# Fitting a minibinder to DNA protection during starvation protein 2

The binder covers a mostly helical surface of DNA protection during starvation protein 2, where leucine, methionine and aromatic side chains lie among charged and polar ones, next to a short stretch of loop. The binder itself has 92 residues and faces this surface with two helices.

Target sequence: MQIDIGIEPDQRKQIAGGLSRVLADSYTLYLKTHNFHWNVTGPMFQTLHLMFEAQYTELALAVDLIAERVRALGFPAPGTYKQFAELSAIREDDGVPKAEDMIRRLVEGHETTARTSREVFRVAEGANDQPTCDLLTQRMQVHEKTAWMLRSLLE

Starting binder sequence: MEDIEARLAEARAERARVQFQLFRLFRQAARLQRQEASSGDGSGGGGDDERAEADRQRRQRLRRRLAAQIRAAMRRLRELDAEIRALRRALQ

Modelled complex:
Amino acid sequence: MQIDIGIEPDQRKQIAGGLSRVLADSYTLYLKTHNFHWNVTGPMFQTLHLMFEAQYTELALAVDLIAERVRALGFPAPGTYKQFAELSAIREDDGVPKAEDMIRRLVEGHETTARTSREVFRVAEGANDQPTCDLLTQRMQVHEKTAWMLRSLLE
Amino acid sequence: MEDIEARLAEARAERARVQFQLFRLFRQAARLQRQEASSGDGSGGGGDDERAEADRQRRQRLRRRLAAQIRAAMRRLRELDAEIRALRRALQ
């Protein structure tokens, strides 16, 4: 059956493409946060270990919501490391940074994902795609609050 | 399915409250660790050694209490997320 939800196919394709970029950012950020959870050291270890776990756990749930919205719009969701590397605006890390640099890089990642979400929000809003707008509003709130909390640990 | 919608709204509201509590707990834990880092170890004579040890033990107990509260809030968030997911499926 053809999808008939009041959003034109070309608009659904553009929204799904944008959501696929948010998904890639979210998965890249998930891996980065998980990696830092494994490798963090120093006097803030206990707090950061737990905080990073809370963050990557939230991200793992979020990627399901984003991917399922791509599917609901009628398009395959990206799901490979190669696809995420091509789509994401978040840079990967090659080493184990010190705890303060881990925090800085996570702030950058959350802000990047918020910017990507804000860009895609405009596309969804223009197509009257309110369920996608609501999802992206929630994602922006989470990322902006998380960046604020992480930044506060630096001063 | 109005009952399911009401339960979903309640679960989402509780999730927001728990997430705000978790945020406050993380800030408390971070503040404690910044205070420990800035105070340094300036212990001196024997009386100061006993006081410094008592302060370290007190801070350790507080850290353990905060960690337990953080873990409890994280567990509650996981339970609420699972409940929200189940309620969303019931609406499909």

All structures and outcomes here come from computer prediction of the interface, and none has been measured in a laboratory. Each trial alters the running best and is compared with it. Changes always refer to binder residues.

## Trial 1

What does E53->L do in the binder's second helix?

Prediction: The change is predicted to be neutral. Neither the glutamate nor the leucine keeps a steady contact with the target, so the added hydrophobic surface probably has nothing to cover. The starting design remains the running best.

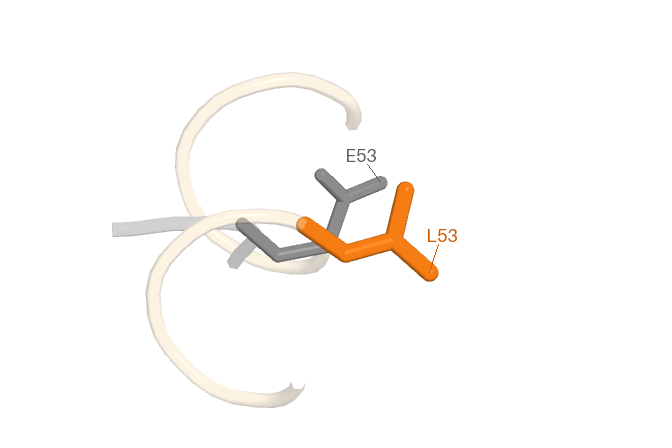
Binder change E53->L, with the old side chain gray and the new one orange; target residues, blue in other close-ups, are too distant to be drawn. In every panel, a dashed line is a polar contact in that particular model; the text follows the consensus of the predictions, so the two can differ.

## Trial 2

What follows from lengthening an acid in the second helix with D81->E?

Prediction: Predicted binding is unchanged, and D81 stays. Both acids rest against target L61, but glutamate also comes near the like charge of target E58. That repulsion may offset new contacts elsewhere, from binder R12 to target D134 and Q138 and from binder R15 to target Q138.

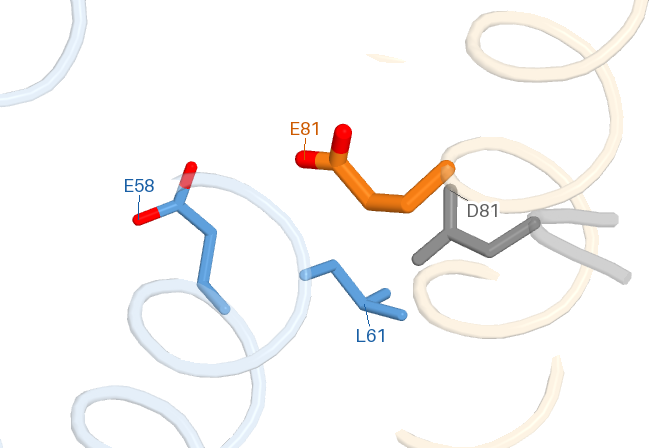
D81->E with target E58 and L61.

## Trial 3

How does the first helix take L22->V/R27->V/A29->F?

Prediction: The combination is predicted to be strongly deleterious and is dropped. Beforehand, binder L22 grazes target A54, R27 has no steady partner, and A29 sits against target T47. The variant cannot be placed reliably on the target. Phenylalanine may be too bulky for alanine's space, but no single change can be blamed.

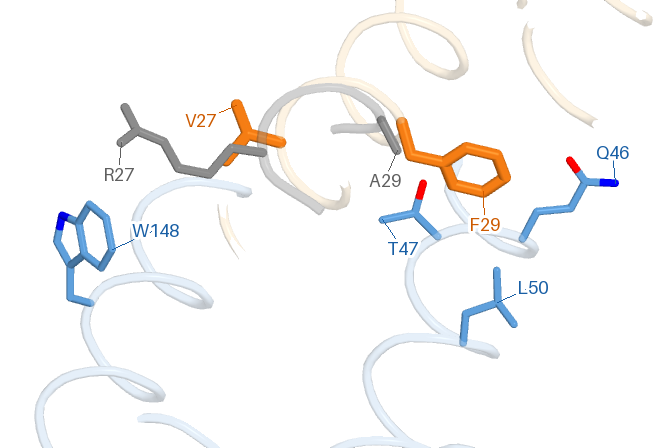
A29->F and R27->V with target Q46, T47, L50 and W148.

## Trial 4

What is the effect of R88->H, near the end of the second helix?

Prediction: This leaves predicted binding unchanged. Arginine and histidine each only brush target L65, so there seems to be little to lose or gain in the exchange. The binder keeps R88.

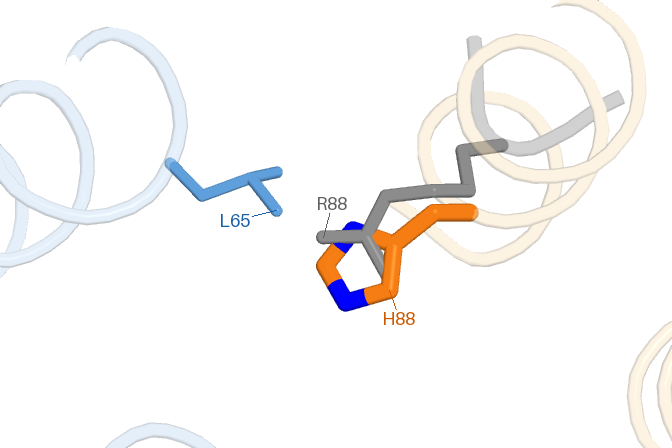
R88->H beside target L65.

## Trial 5

What happens when M74->F puts a ring in the second helix?

Prediction: Predicted binding is sharply reduced, so M74 stays. The methionine lies against target E53 and A54, whereas the variant has no dependable binding arrangement. A flexible, unbranched side chain plausibly fits this close approach to the target helix better than a rigid ring.

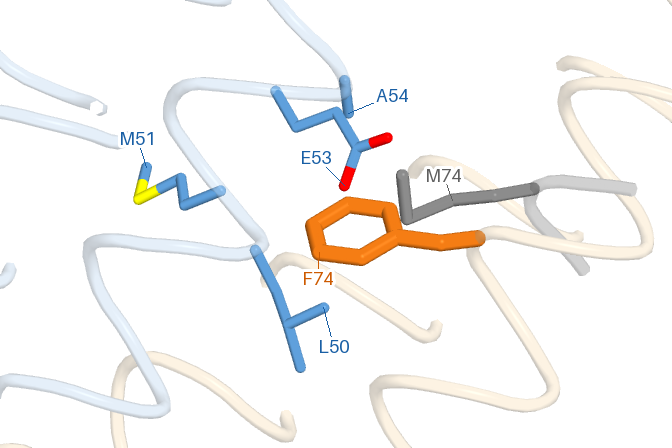
M74->F with target L50, M51, E53 and A54.

## Trial 6

How does F26->I/A30->S/D81->V, spanning both helices, fare?

Prediction: The set is predicted to be deleterious and is not kept. In the running best, binder F26 covers target L50 and M51, A30 lightly touches target M44, T47 and L153, and D81 meets target L61. The variant's placement is uncertain. Losing an aromatic ring from a hydrophobic patch is a reasonable explanation, though the other changes may contribute.

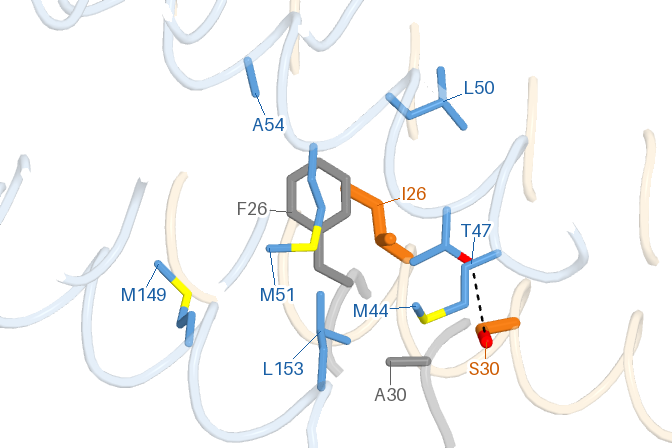
F26->I and A30->S with target residues including T47, L50, M51 and M149.

## Trial 7

What comes of R34->S/M74->L/R78->K?

Prediction: Predicted binding is reduced, and the starting design stands. Originally, binder R34 hydrogen-bonds to the backbone of target L153, M74 lies on target E53 and A54, and R78 just reaches target E53. No trustworthy complex emerges for the variant. The result fits a preference for methionine at 74, but shortening the arginines could also matter.

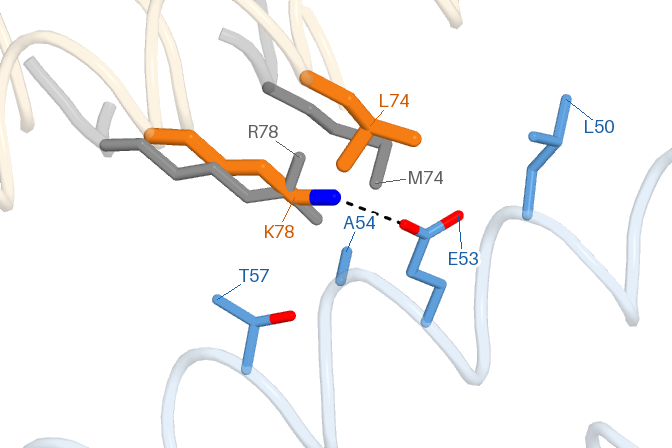
M74->L and R78->K with target L50, E53, A54 and T57.

## Trial 8

What does A16->D do by adding a charge to the first helix?

Prediction: The change is predicted to be beneficial and enters the running best. Alanine has no steady partner, while aspartate forms a salt bridge with target K145. Elsewhere, binder R12 gains a salt bridge to target D134 and contact with target Q138, and binder R78 settles against target T57. Pairing opposite charges probably helps seat this part of the helix.

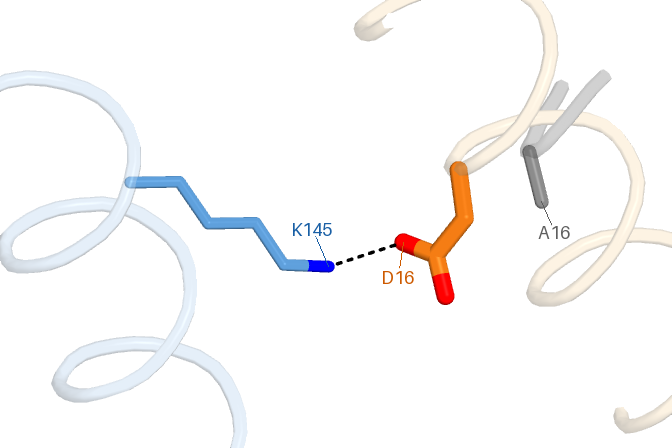
A16->D beside target K145.

## Trial 9

How does the interface respond to Q33->M/R63->T/R71->M?

Prediction: Predicted binding is greatly reduced, and the set is discarded. Before the changes, binder Q33 hydrogen-bonds to both backbone and side chain of target T47, R63 leans on target Q46, and R71 on target L50. Afterwards the binder has no reliable position. Methionine cannot reproduce glutamine's hydrogen bonds, a possible cause that this trial does not isolate.

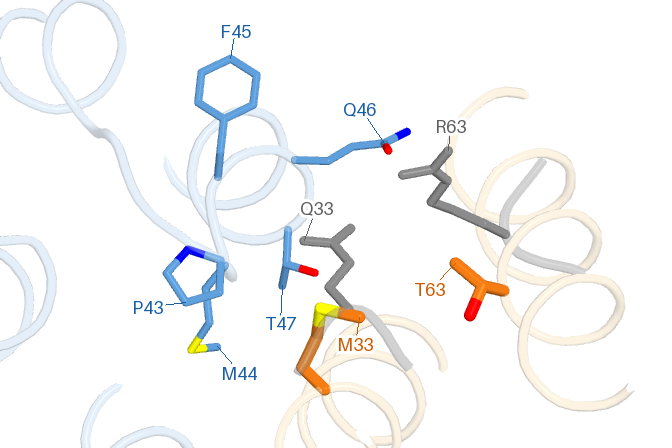
Q33->M and R63->T with target P43 through T47.

## Trial 10

What about Q33->E, exchanging an amide for an acid in the first helix?

Prediction: Predicted binding is improved, and E33 is carried forward. Glutamate keeps the hydrogen bonds to target T47, adds one to the backbone of target Q46, and nestles against target M44 and Q46. A carboxylate is a good acceptor for backbone NH groups, which may explain the gain. The backbone of binder A29 also gains a hydrogen bond to target T47, as does binder R63 to target Q46.

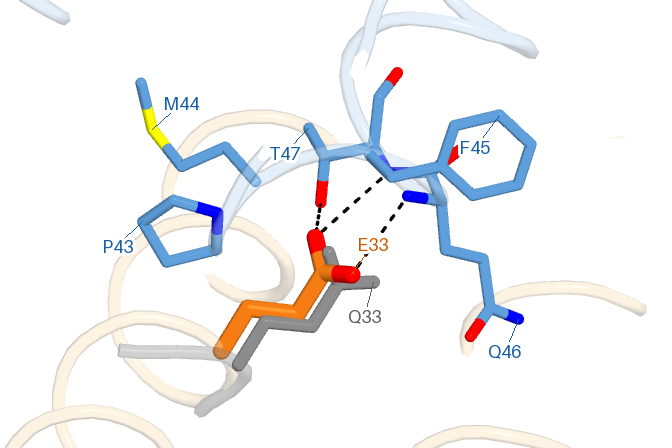
Q33->E with target P43 through T47.

## Trial 11

What results from shortening a second-helix side chain with R85->A?

Prediction: This change is predicted to be beneficial and is kept. Arginine forms a salt bridge with target D64 and touches target L65; alanine gives up the bridge and fits against target L61 and L65. Binder M74 gains contact with target L50, while binder A29 and A30 lose contacts with target T47. A small nonpolar group may suit the leucines better, and an exposed salt bridge often contributes little.

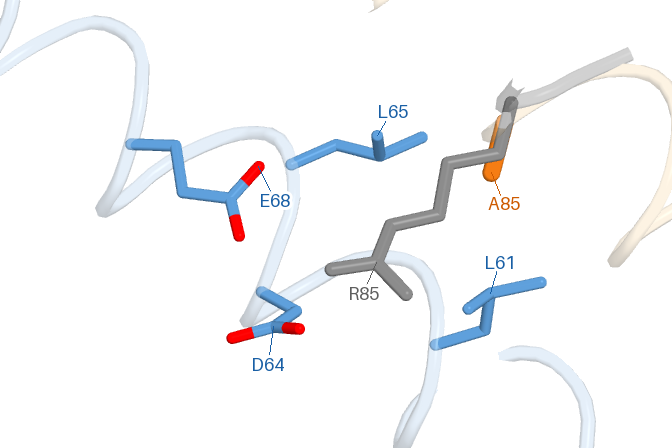
R85->A with target L61, D64, L65 and E68.

## Trial 12

What does reversing a charge with D81->R do?

Prediction: The reversal is predicted to be neutral, so D81 stays. Arginine removes the like-charge pairing with target E58 and lies along target E58 and L61. Binder R15 and R63 gain contacts with target Q138 and Q46, but binder M74 and A85 lose theirs with target L50 and L61, respectively. These shifts may cancel.

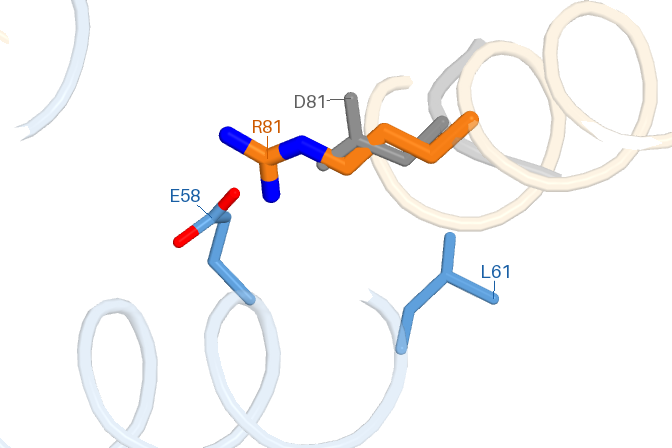
D81->R with target E58 and L61.

## Trial 13

How does R63->A in the second helix compare?

Prediction: Predicted binding is unchanged, and R63 is retained. Alanine loses arginine's hydrogen bond to target Q46 and finds no other partner, while the backbone of binder A29 regains its bond to target T47. The arginine's bond appears dispensable.

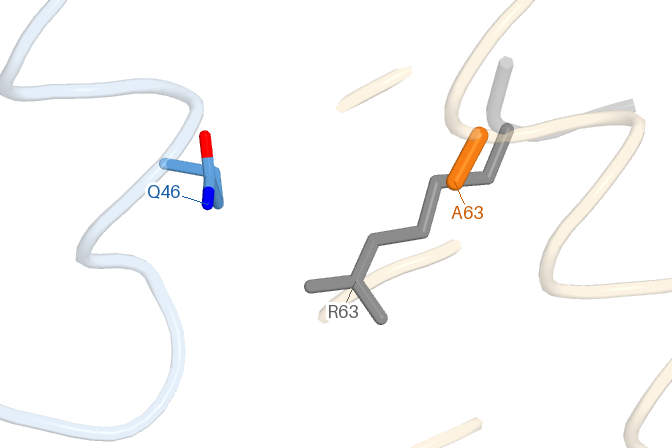
R63->A beside target Q46.

## Trial 14

What is the combined effect of Q19->E/A67->V/R88->W?

Prediction: Predicted binding is improved, and all three join the running best. Binder Q19 only skims target K145 and T146, whereas E19 forms a salt bridge with that lysine. Binder A67 has no steady contact, but V67 reaches target Q46 and L50.

By now, binder R88 touches target L135, hydrogen-bonds to the backbone of target P131 and forms a salt bridge with target D134. Tryptophan instead covers target P131 and L135 and hydrogen-bonds to D134, combining a broad ring with a polar NH. Each change is chemically plausible, but their contributions cannot be separated.

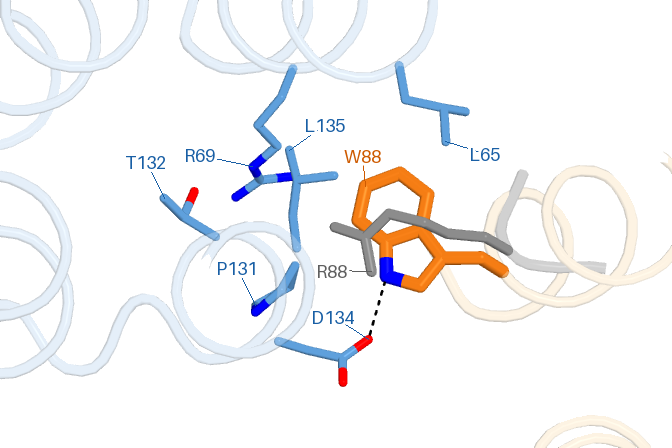
R88->W with target residues including L65, P131, D134 and L135.

## Trial 15

What happens with a much larger side chain, V67->W?

Prediction: The enlargement is predicted to be neutral, and V67 stays. Tryptophan keeps valine's contacts with target Q46 and L50 and adds target T47. However, binder F26, R63 and I70 lose contact with target T47, Q46 and L50, respectively, suggesting that the ring merely takes over surface its neighbors already cover.

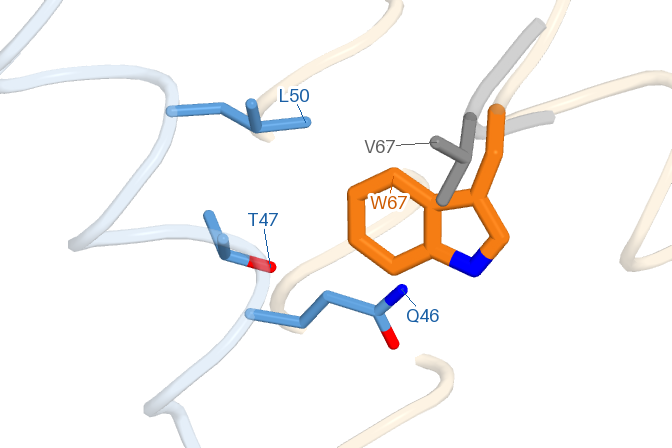
V67->W with target Q46, T47 and L50.

## Trial 16

How does R34->L fare opposite the target's loop?

Prediction: Predicted binding is unchanged. Arginine now rests on target M44, and leucine touches both target P43 and M44, while binder R63 slips off target Q46. The extra nonpolar contact seems to bring no net advantage, and R34 remains.

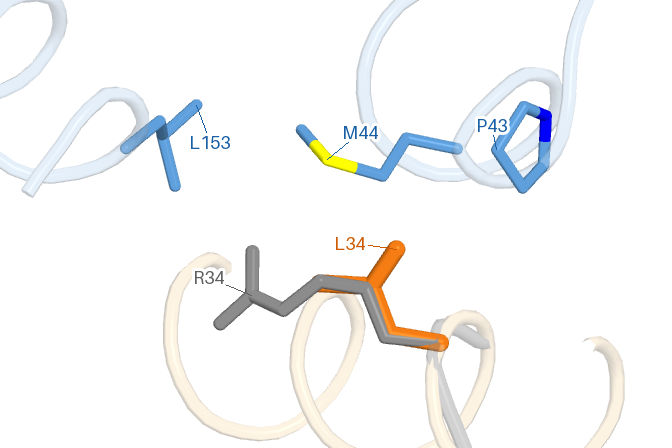
R34->L with target P43, M44 and L153.

## Trial 17

What does R27->K do in the first helix?

Prediction: The swap is predicted to be neutral and is not adopted. Both residues lie against target M149 and S152, so either long, positively charged side chain appears to serve.

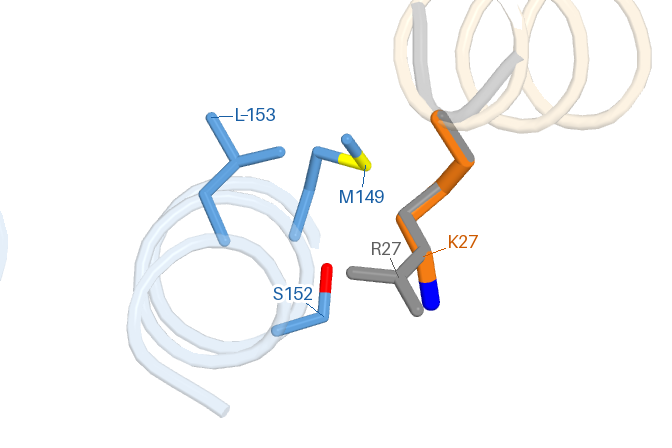
R27->K with target M149, S152 and L153.

## Trial 18

What follows from R71->K in the second helix?

Prediction: Predicted binding is unchanged, and R71 stays. Lysine rests on target L50 just as arginine does, probably through the hydrocarbon stem that both possess.

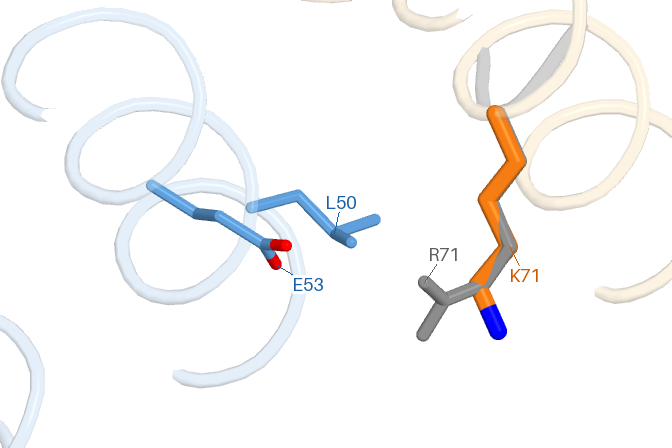
R71->K with target L50 and E53.

## What this target wants from a binder

The overall best design emerges from trial 14 and carries A16->D/Q19->E/Q33->E/A67->V/R85->A/R88->W. Its predicted binding is greatly improved over the start, and its interface is modelled with confidence.

Final binder sequence: MEDIEARLAEARAERDRVEFQLFRLFRQAARLERQEASSGDGSGGGGDDERAEADRQRRQRLRRRLVAQIRAAMRRLRELDAEIAALWRALQ

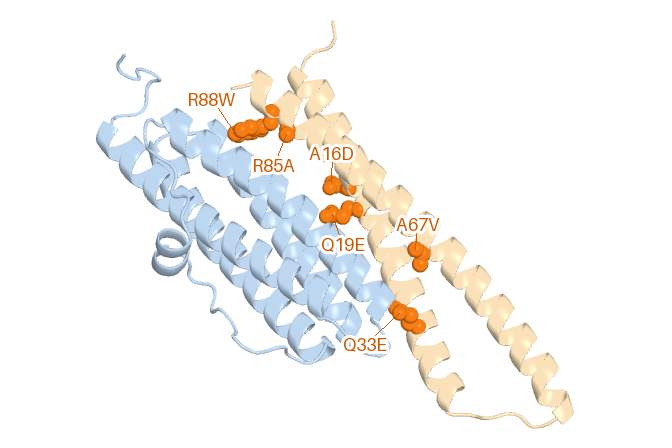
The whole final complex, with the target pale blue, the binder pale orange and side chains that differ from the start as orange spheres.

The predictions favor a hydrophobic center, with binder F23 against target W148 and M149, F26 against target L50, M51 and M149, and V67, I70 and the stem of R71 around target L50. Beside it, they favor flexible methionine at binder position 74 and small alanine at 85, facing target L61 and L65.

Around that center, they favor acids at binder position 16, opposite target K145, and at 33, where glutamate bonds to target Q46 and T47. Binder E19, V67 and W88 are favored as a group, supplying another partner for target K145, more nonpolar packing, and cover for target P131 and L135.

The predictions argue against phenylalanine at 74. They also suggest caution over bulk at 29, removing the ring at 26 or losing hydrogen bonds at 33, although that evidence comes only from combined changes. The single changes tried at binder positions 27, 34, 53, 63, 71 and 81 make little predicted difference, as does enlarging V67, so an added contact is best judged together with what its neighbors lose.